Engineer: The target is a bacterial slr1659 superfamily regulator, with this sequence: MEIKTNEFQAWSVGTEIHLEGAMRLAGSDAYAPIYALMIDVLNKAKSSVTMNLSNLEYLNSSGINMIAKFTIEVRKRESLHLTIKGSDQIPWQNKSLRNLKKLLPELDLLIQ

The starting minibinder is: EEEEEEEEEEEEIEIIIFEILILKLEYLLNSPNISAEELEIIIIILVEFYIKVEKENEDNPEIQKLLDKALELIVKALFKLNDLEEEEEEQQ

Predicted structure:
Amino acid sequence: MEIKTNEFQAWSVGTEIHLEGAMRLAGSDAYAPIYALMIDVLNKAKSSVTMNLSNLEYLNSSGINMIAKFTIEVRKRESLHLTIKGSDQIPWQNKSLRNLKKLLPELDLLIQ
Amino acid sequence: EEEEEEEEEEEEIEIIIFEILILKLEYLLNSPNISAEELEIIIIILVEFYIKVEKENEDNPEIQKLLDKALELIVKALFKLNDLEEEEEEQQ
């Protein structure tokens, strides 16, 4: 499952979600197809999901809200483990990914 | 019949509490003197009510507006909490 534009790409492989590029969509409705892709992976996973953000160079506030919403959904289900891969070279990720640990304490953050 | 009425009353009360928590968080985010511990406690409780309200109120557009507002405030509050924790570390 894949969503691709000139500015960004979102796709999944097995239990891995990949978000790349620059996401500047206006509001939660515009992010709904990307959120649906992520939820589809979550619904099919038996034990774990990985979200790879290491090439997501820009994410606006609505996109950060989408990631937070997904993290709360993992918390709600209680049966799944979430790993997020990020980059210490991408400025928005350092603060925003730390926030996700407060929403889901069992979250594994792999920042390189 | 009586069980269904009790569930509807409980769900209505949960929505009211959720609205109050949203207003409280919004007020606290505008306060110059909030402690990190107070902010963290409100965030935790609000996330718990977010999950409950979301489960119980599918497809209600007014409730969806409340959920969207709560999520935005939770995220803003988490950034505020980070700022407060950084200030405490610098003062040590």

Analyst: All structures and binding effects here are computed, and none has been checked by experiment.

Engineer: The first step combines V47Y, E54Q and E86K. The binder's Val47 rests on target Arg75, Glu54 pairs with target Lys76 near Glu73, and Glu86 grazes target Lys95 and Arg98. What happens?

Analyst: The result is a far poorer predicted binder, with no reliable placement on the target. Tyrosine may be too bulky, and removing acids may weaken attraction to this basic surface, but the changes can't be separated.

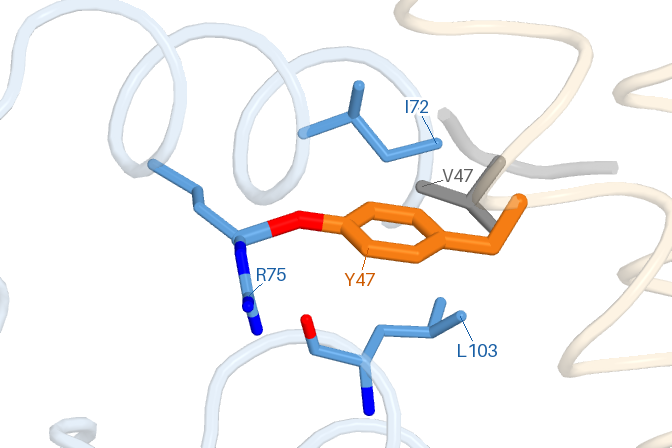
V47Y near target Ile72, Arg75 and Leu103, with the old side chain gray, the new one orange and target residues blue. The close-ups each come from a single predicted structure, whose polar contacts are dashed; only those that persist from model to model count as bonds in the text.

Engineer: What about L78Y with L81W, on the binder's third helix? Leu78 lies against target Asn99, Lys102 and Leu103, and Leu81 against Lys102.

Analyst: That underperforms badly in silico. Tyr78 reaches target Ile64, Ala68 and Leu100 and hydrogen-bonds to the Ser96 backbone, while Trp81 spreads over Asn99, Lys102 and Leu103. But the binder shifts, and its Ile51 leaves target Ile72. The larger rings probably gain local contact at the expense of the overall fit.

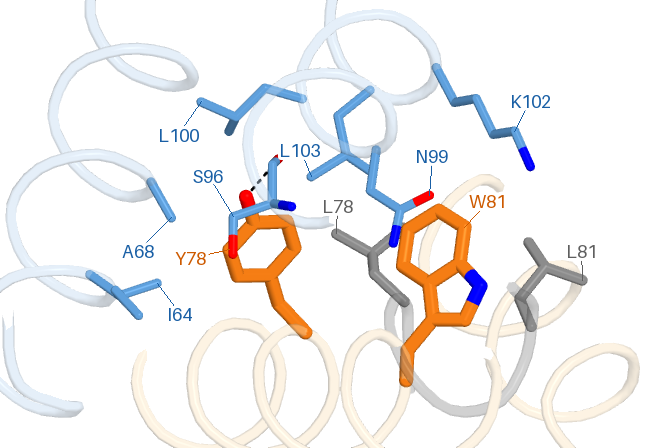
L78Y and L81W among target residues including Ile64, Asn99, Lys102 and Leu103.

Engineer: Next come K55R, L71K and I74V. Binder Lys55 leans on target Lys76, Leu71 covers target Asn65, Ala68 and Lys69, and Ile74 brushes target Leu103.

Analyst: Together they are predicted to be deleterious. Arg55 forms a salt bridge with target Glu78, and Val74 still brushes Leu103, but Lys71 keeps only Lys69. Replacing a nonpolar contact with a positive charge beside a target lysine is a plausible cost.

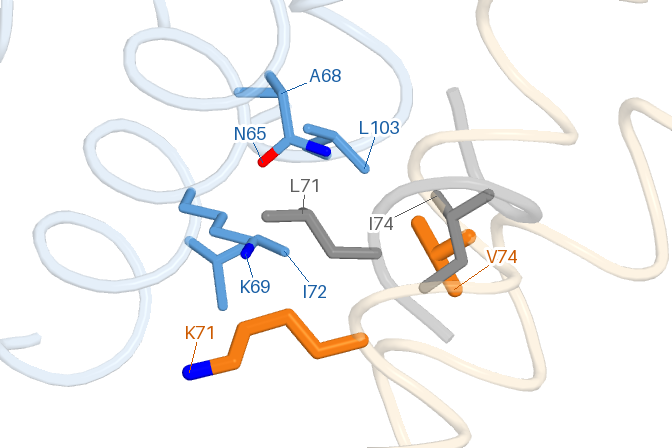
L71K and I74V with target Asn65, Ala68, Lys69, Ile72 and Leu103.

Engineer: And I51F, K55P and F79W? The binder's Ile51 sits on target Ile72 and Lys76, Lys55 on Lys76, and Phe79 on target Lys95 and Ser96.

Analyst: Predicted binding falls sharply, and no dependable arrangement emerges. Proline could disturb the binder's second helix, and either enlarged side chain could crowd the interface.

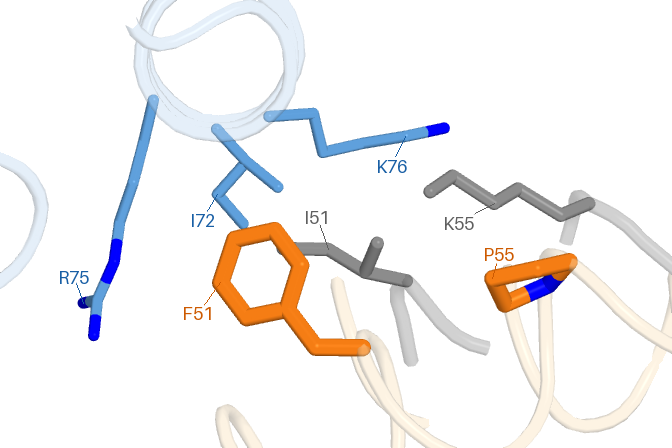
I51F and K55P beside target Ile72, Arg75 and Lys76.

Engineer: How do I51V, L71E and V75T fare? Ile51 and Leu71 have the contacts just described, and binder Val75 touches target Asn65.

Analyst: They make a much poorer predicted binder. Val51 meets target Arg75 in place of Ile72 and Lys76, Glu71 retains only Lys69, and Thr75 stays on Asn65. With both charges now faring poorly at binder position 71, leucine's nonpolar coverage may be what matters, though neither change comes alone.

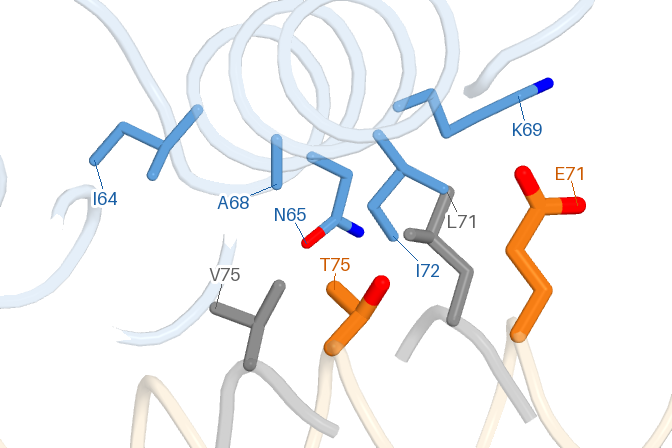
L71E and V75T near target Asn65, Ala68 and Lys69.

Engineer: Take V47F with F79W, where binder Val47 contacts target Arg75 and Phe79 contacts target Lys95 and Ser96.

Analyst: The pair underperforms by a wide margin in silico. Phe47 reaches target Ile72 and Leu103, and Trp79 moves to Ser61 and Ile64. Meanwhile binder Ile51 loses Ile72 and Lys76, and Lys55 loses Lys76, suggesting that the added bulk displaces the second helix.

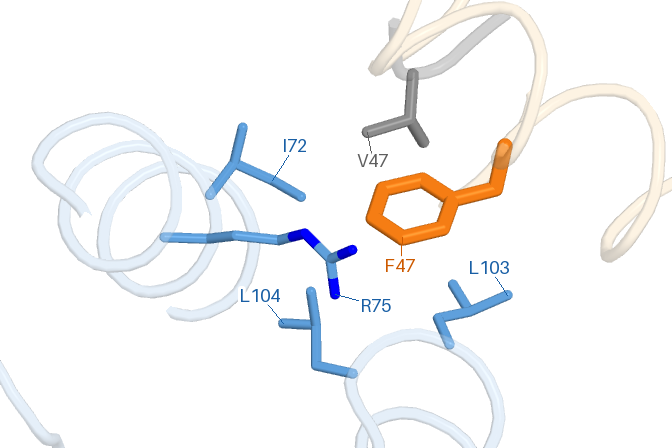
V47F with target Ile72, Arg75, Leu103 and Leu104.

Engineer: What of E40R and L46M, on that second helix? Glu40 only skims target Lys102, and Leu46 has no lasting target contact.

Analyst: This is a better predicted binder, so both changes enter the baseline. Neither Arg40 nor Met46 holds a steady contact with the target, which leaves the gain unexplained by the interface. An effect on the binder's own fold is possible.

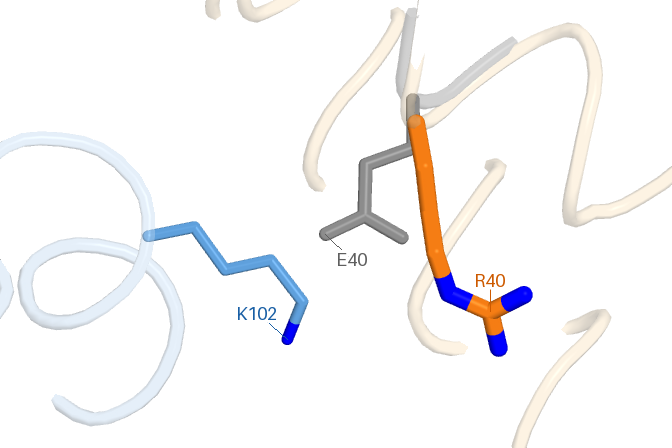
E40R near target Lys102.

Engineer: From there, consider I51V and E85Q. Binder Ile51 now spans target Ile72, Arg75 and Lys76, and Glu85 forms a salt bridge with target Lys102.

Analyst: The predicted effect is strongly deleterious. Val51 keeps only Lys76, and Gln85 hardly reaches Lys102. Valine is a carbon shorter and glutamine is uncharged, so the loss could come from thinner packing, the missing charge pair, or both.

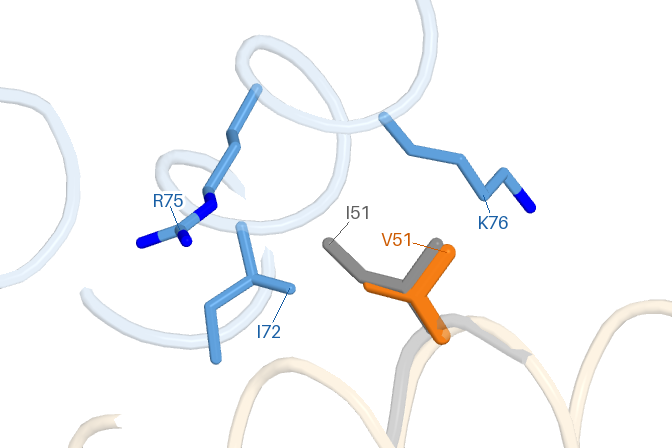
I51V beside target Ile72, Arg75 and Lys76.

Engineer: And L71D with L78F? These binder leucines cover target Asn65, Ala68 and Lys69, and target Asn99, Lys102 and Leu103, respectively.

Analyst: That design falls far below the baseline in silico, and its position on the target is uncertain. Aspartate is short, charged and unfavorable in helices, while phenylalanine may share tyrosine's apparent difficulty fitting at position 78.

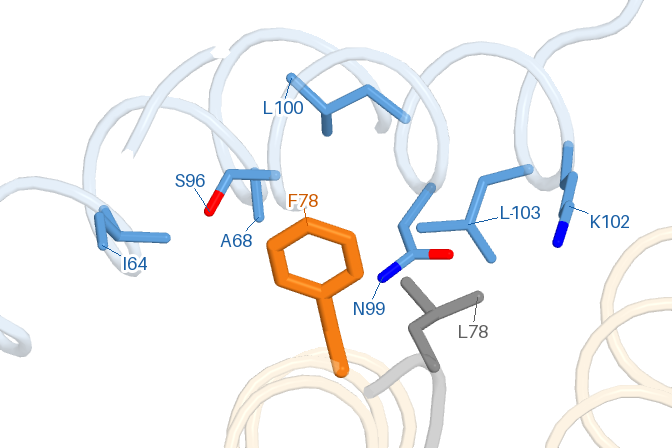
L78F among target residues including Asn99, Lys102 and Leu103.

Engineer: The next step has R40E, V75I and E86D. Binder Arg40 and Glu86 have no steady target partner, and Val75 rests on target Asn65.

Analyst: It gives a poorer predicted binder. Glu40 pairs with target Lys102, Asp86 pairs with Arg98, and Ile75 adds Ala68, which binder Leu71 loses. Isoleucine may be crowding its neighbor, though the step also undoes part of the earlier gain. New salt bridges evidently don't guarantee improvement.

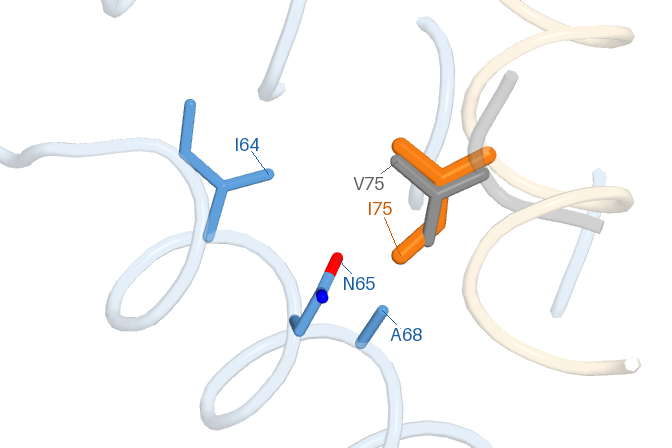
V75I with target Ile64, Asn65 and Ala68.

Engineer: How about V75S, F79M and E85S? Binder Val75 meets target Asn65, Phe79 lies on target Ile64, Lys95 and Ser96, and Glu85 pairs with Lys102.

Analyst: These are predicted to be highly deleterious. Ser75 hydrogen-bonds to Asn65, but Met79 and Ser85 lose steady contact with the target. That hydrogen bond probably can't repay the loss of aromatic packing and a salt bridge.

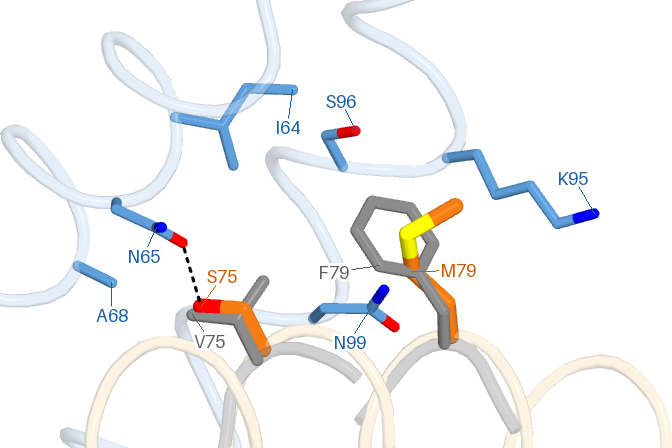
F79M and V75S near target Ile64, Asn65, Lys95 and Ser96.

Engineer: Then E48Q and L78R? Binder Glu48 grazes target Arg75, and Leu78 nestles against target Asn99, Lys102 and Leu103.

Analyst: The design underperforms severely in silico. It sits differently on the target, and neither new residue keeps a stable contact. Arginine seems ill suited to a partly nonpolar site bordered by target Lys102, although its effect isn't isolated.

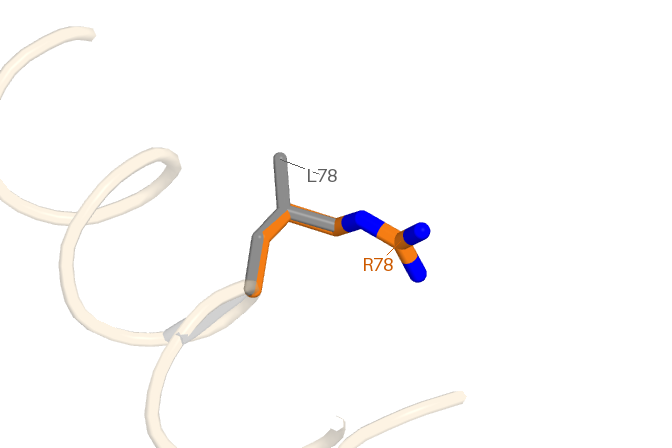
L78R, with the old binder laid onto the new pose and no target residue close enough to draw.

Engineer: What follows from E48A, E54N and K55R? Binder Glu48 is at the edge of target Arg75, Glu54 pairs with target Lys76 near the like-charged Glu73, and Lys55 touches Lys76.

Analyst: The combination is predicted to be about neutral, and the baseline stays. Ala48 loses contact and Asn54 only brushes Glu73 and Lys76. Arg55 rests on Lys76, hydrogen-bonds to its backbone and pairs with target Glu78. Binder Glu58 and Asp68 also gain salt bridges, to target Lys76 and Lys69. Gains and losses may simply cancel.

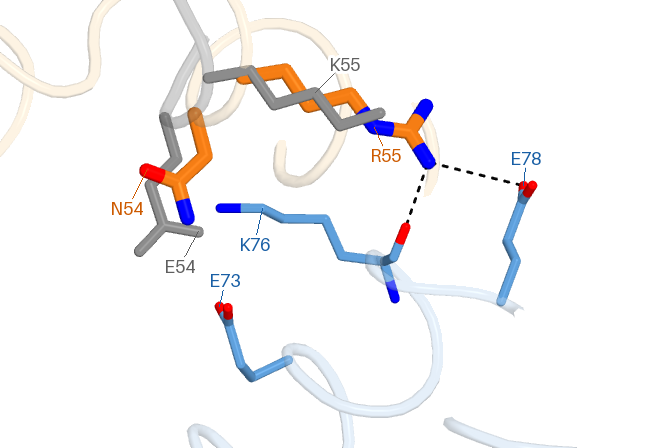
K55R and E54N with target Glu73, Lys76 and Glu78.

Engineer: Now take E19K, E54D and E86D. Glu19, on the binder's first helix, and Glu86 make no regular target contact, while Glu54 lies by target Glu73 and Lys76.

Analyst: This outperforms the baseline in silico, and all three changes carry forward. Asp54 keeps the Lys76 salt bridge and remains near Glu73, Asp86 grazes target Arg98, and Lys19 makes no steady contact. The bridges from binder Glu58 and Asp68 appear again. Having them while retaining an acid at position 54 may help, but no single change can take the credit.

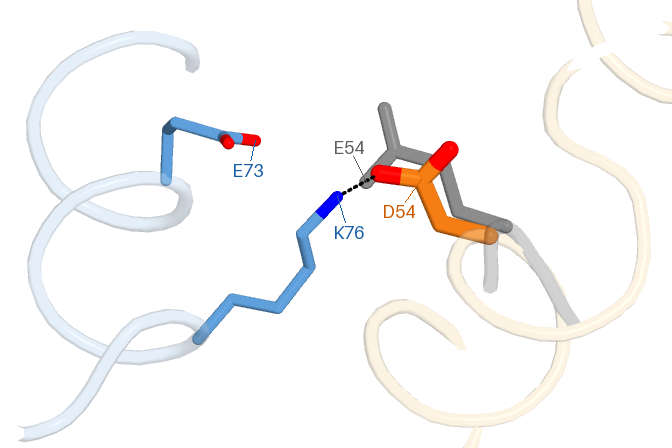
E54D beside target Glu73 and Lys76.

Engineer: On that baseline, what do E48K, D54P and E85K do? Binder Glu48 skims target Arg75, while Asp54 and Glu85 pair with target Lys76 and Lys102.

Analyst: They yield a far poorer predicted binder. None of the new residues holds a target contact, and binder Asp68 loses target Lys69. The lysines are probably repelled by the basic surface, and proline may distort the helix.

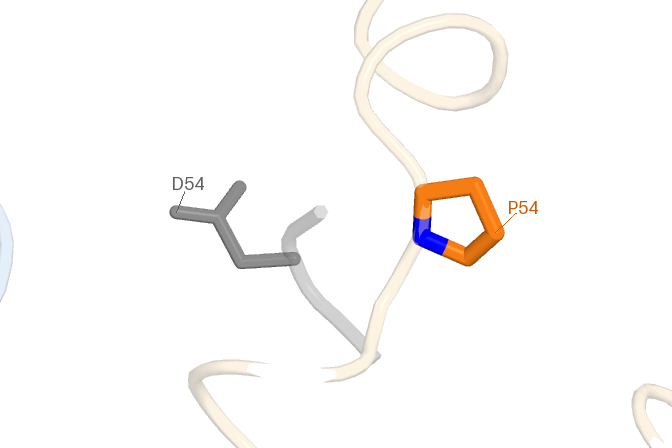
D54P, with the old binder overlaid on the new pose and no target residue near enough to show.

Engineer: And V75I with E85Q? Binder Val75 now lightly touches target Ile64, Asn65 and Ala68, and Glu85 has its bridge to Lys102.

Analyst: Their predicted effect is deleterious. Ile75 presses on Asn65 and Ala68, binder Leu71 loses both, and Gln85 barely reaches Lys102. Binder Lys55 gains a bridge to target Glu78, apparently too little to compensate.

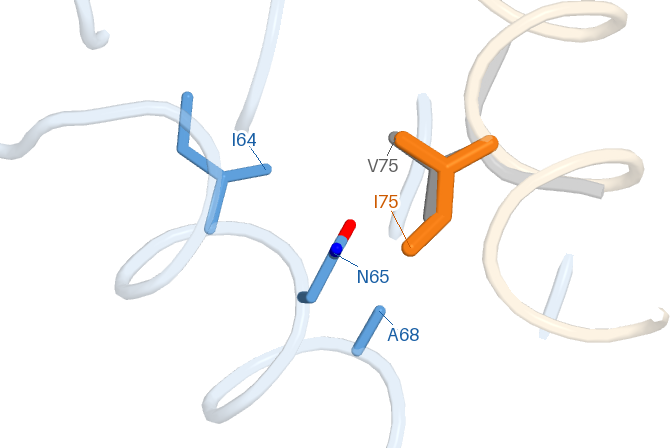
V75I near target Ile64, Asn65 and Ala68.

Engineer: What about I43L with V75I? Binder Ile43 has no persistent target contact, and Val75 again brushes target Ile64, Asn65 and Ala68.

Analyst: The pair underperforms in silico. Leu43 makes no steady contact either, while Ile75 again takes Asn65 and Ala68 from binder Leu71. Leu71 loses Ala68 in every design with V75I, which suggests competition for space, though that change never appears alone.

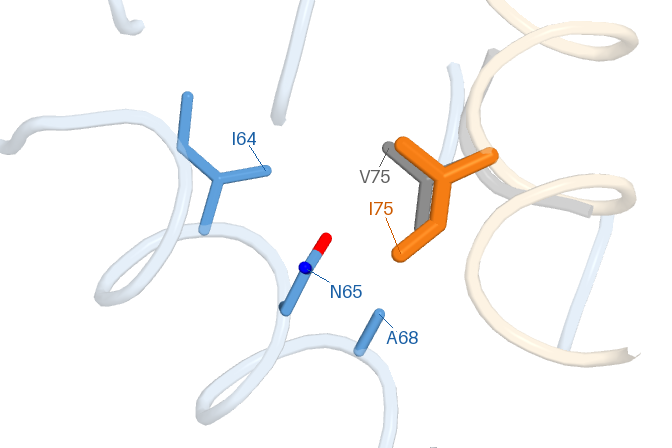
V75I alongside target Ile64, Asn65 and Ala68.

Engineer: Which design comes out best overall?

Analyst: The one carrying E19K, E40R, L46M, E54D and E86D. It is a better predicted binder than the start, with a confidently modeled interface, and its sequence is: EEEEEEEEEEEEIEIIIFKILILKLEYLLNSPNISAEELRIIIIIMVEFYIKVDKENEDNPEIQKLLDKALELIVKALFKLNDLEDEEEEQQ

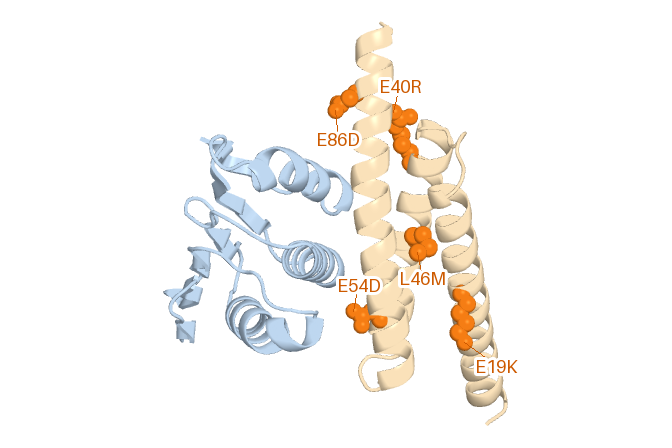
The whole final complex, with the target pale blue, the binder pale orange and side chains that differ from the start as orange spheres.

Engineer: So what does this target want from a binder?

Analyst: The predictions favor a snug nonpolar center edged by acids, though combined changes leave each position's preference an inference. On the binder's second helix, Val47, Tyr50 and Ile51 cover target Ile72, Arg75 and Lys76. On the third, Leu71 covers target Asn65, Ala68 and Lys69, with a small valine favored beside it at position 75. Binder Leu78 and Leu81 engage the patch around target Lys102, Phe79 rests on target Lys95 and Ser96, and Asn82 hydrogen-bonds to target Asn99.

Around the rim, the favored binder pairs Asp54 and Glu58 with target Lys76, Asp68 with Lys69, and Glu85 with Lys102. Position 54 looks somewhat flexible, since asparagine is tolerated alongside Arg55 and Ala48.

The predictions disfavor designs with larger aromatics at binder positions 47, 51, 78, 79 or 81, a shorter side chain at 51, charges at 71 or 78, proline in the second helix, or no acid at 85. New contacts appear to be worth little when they displace the packing already there.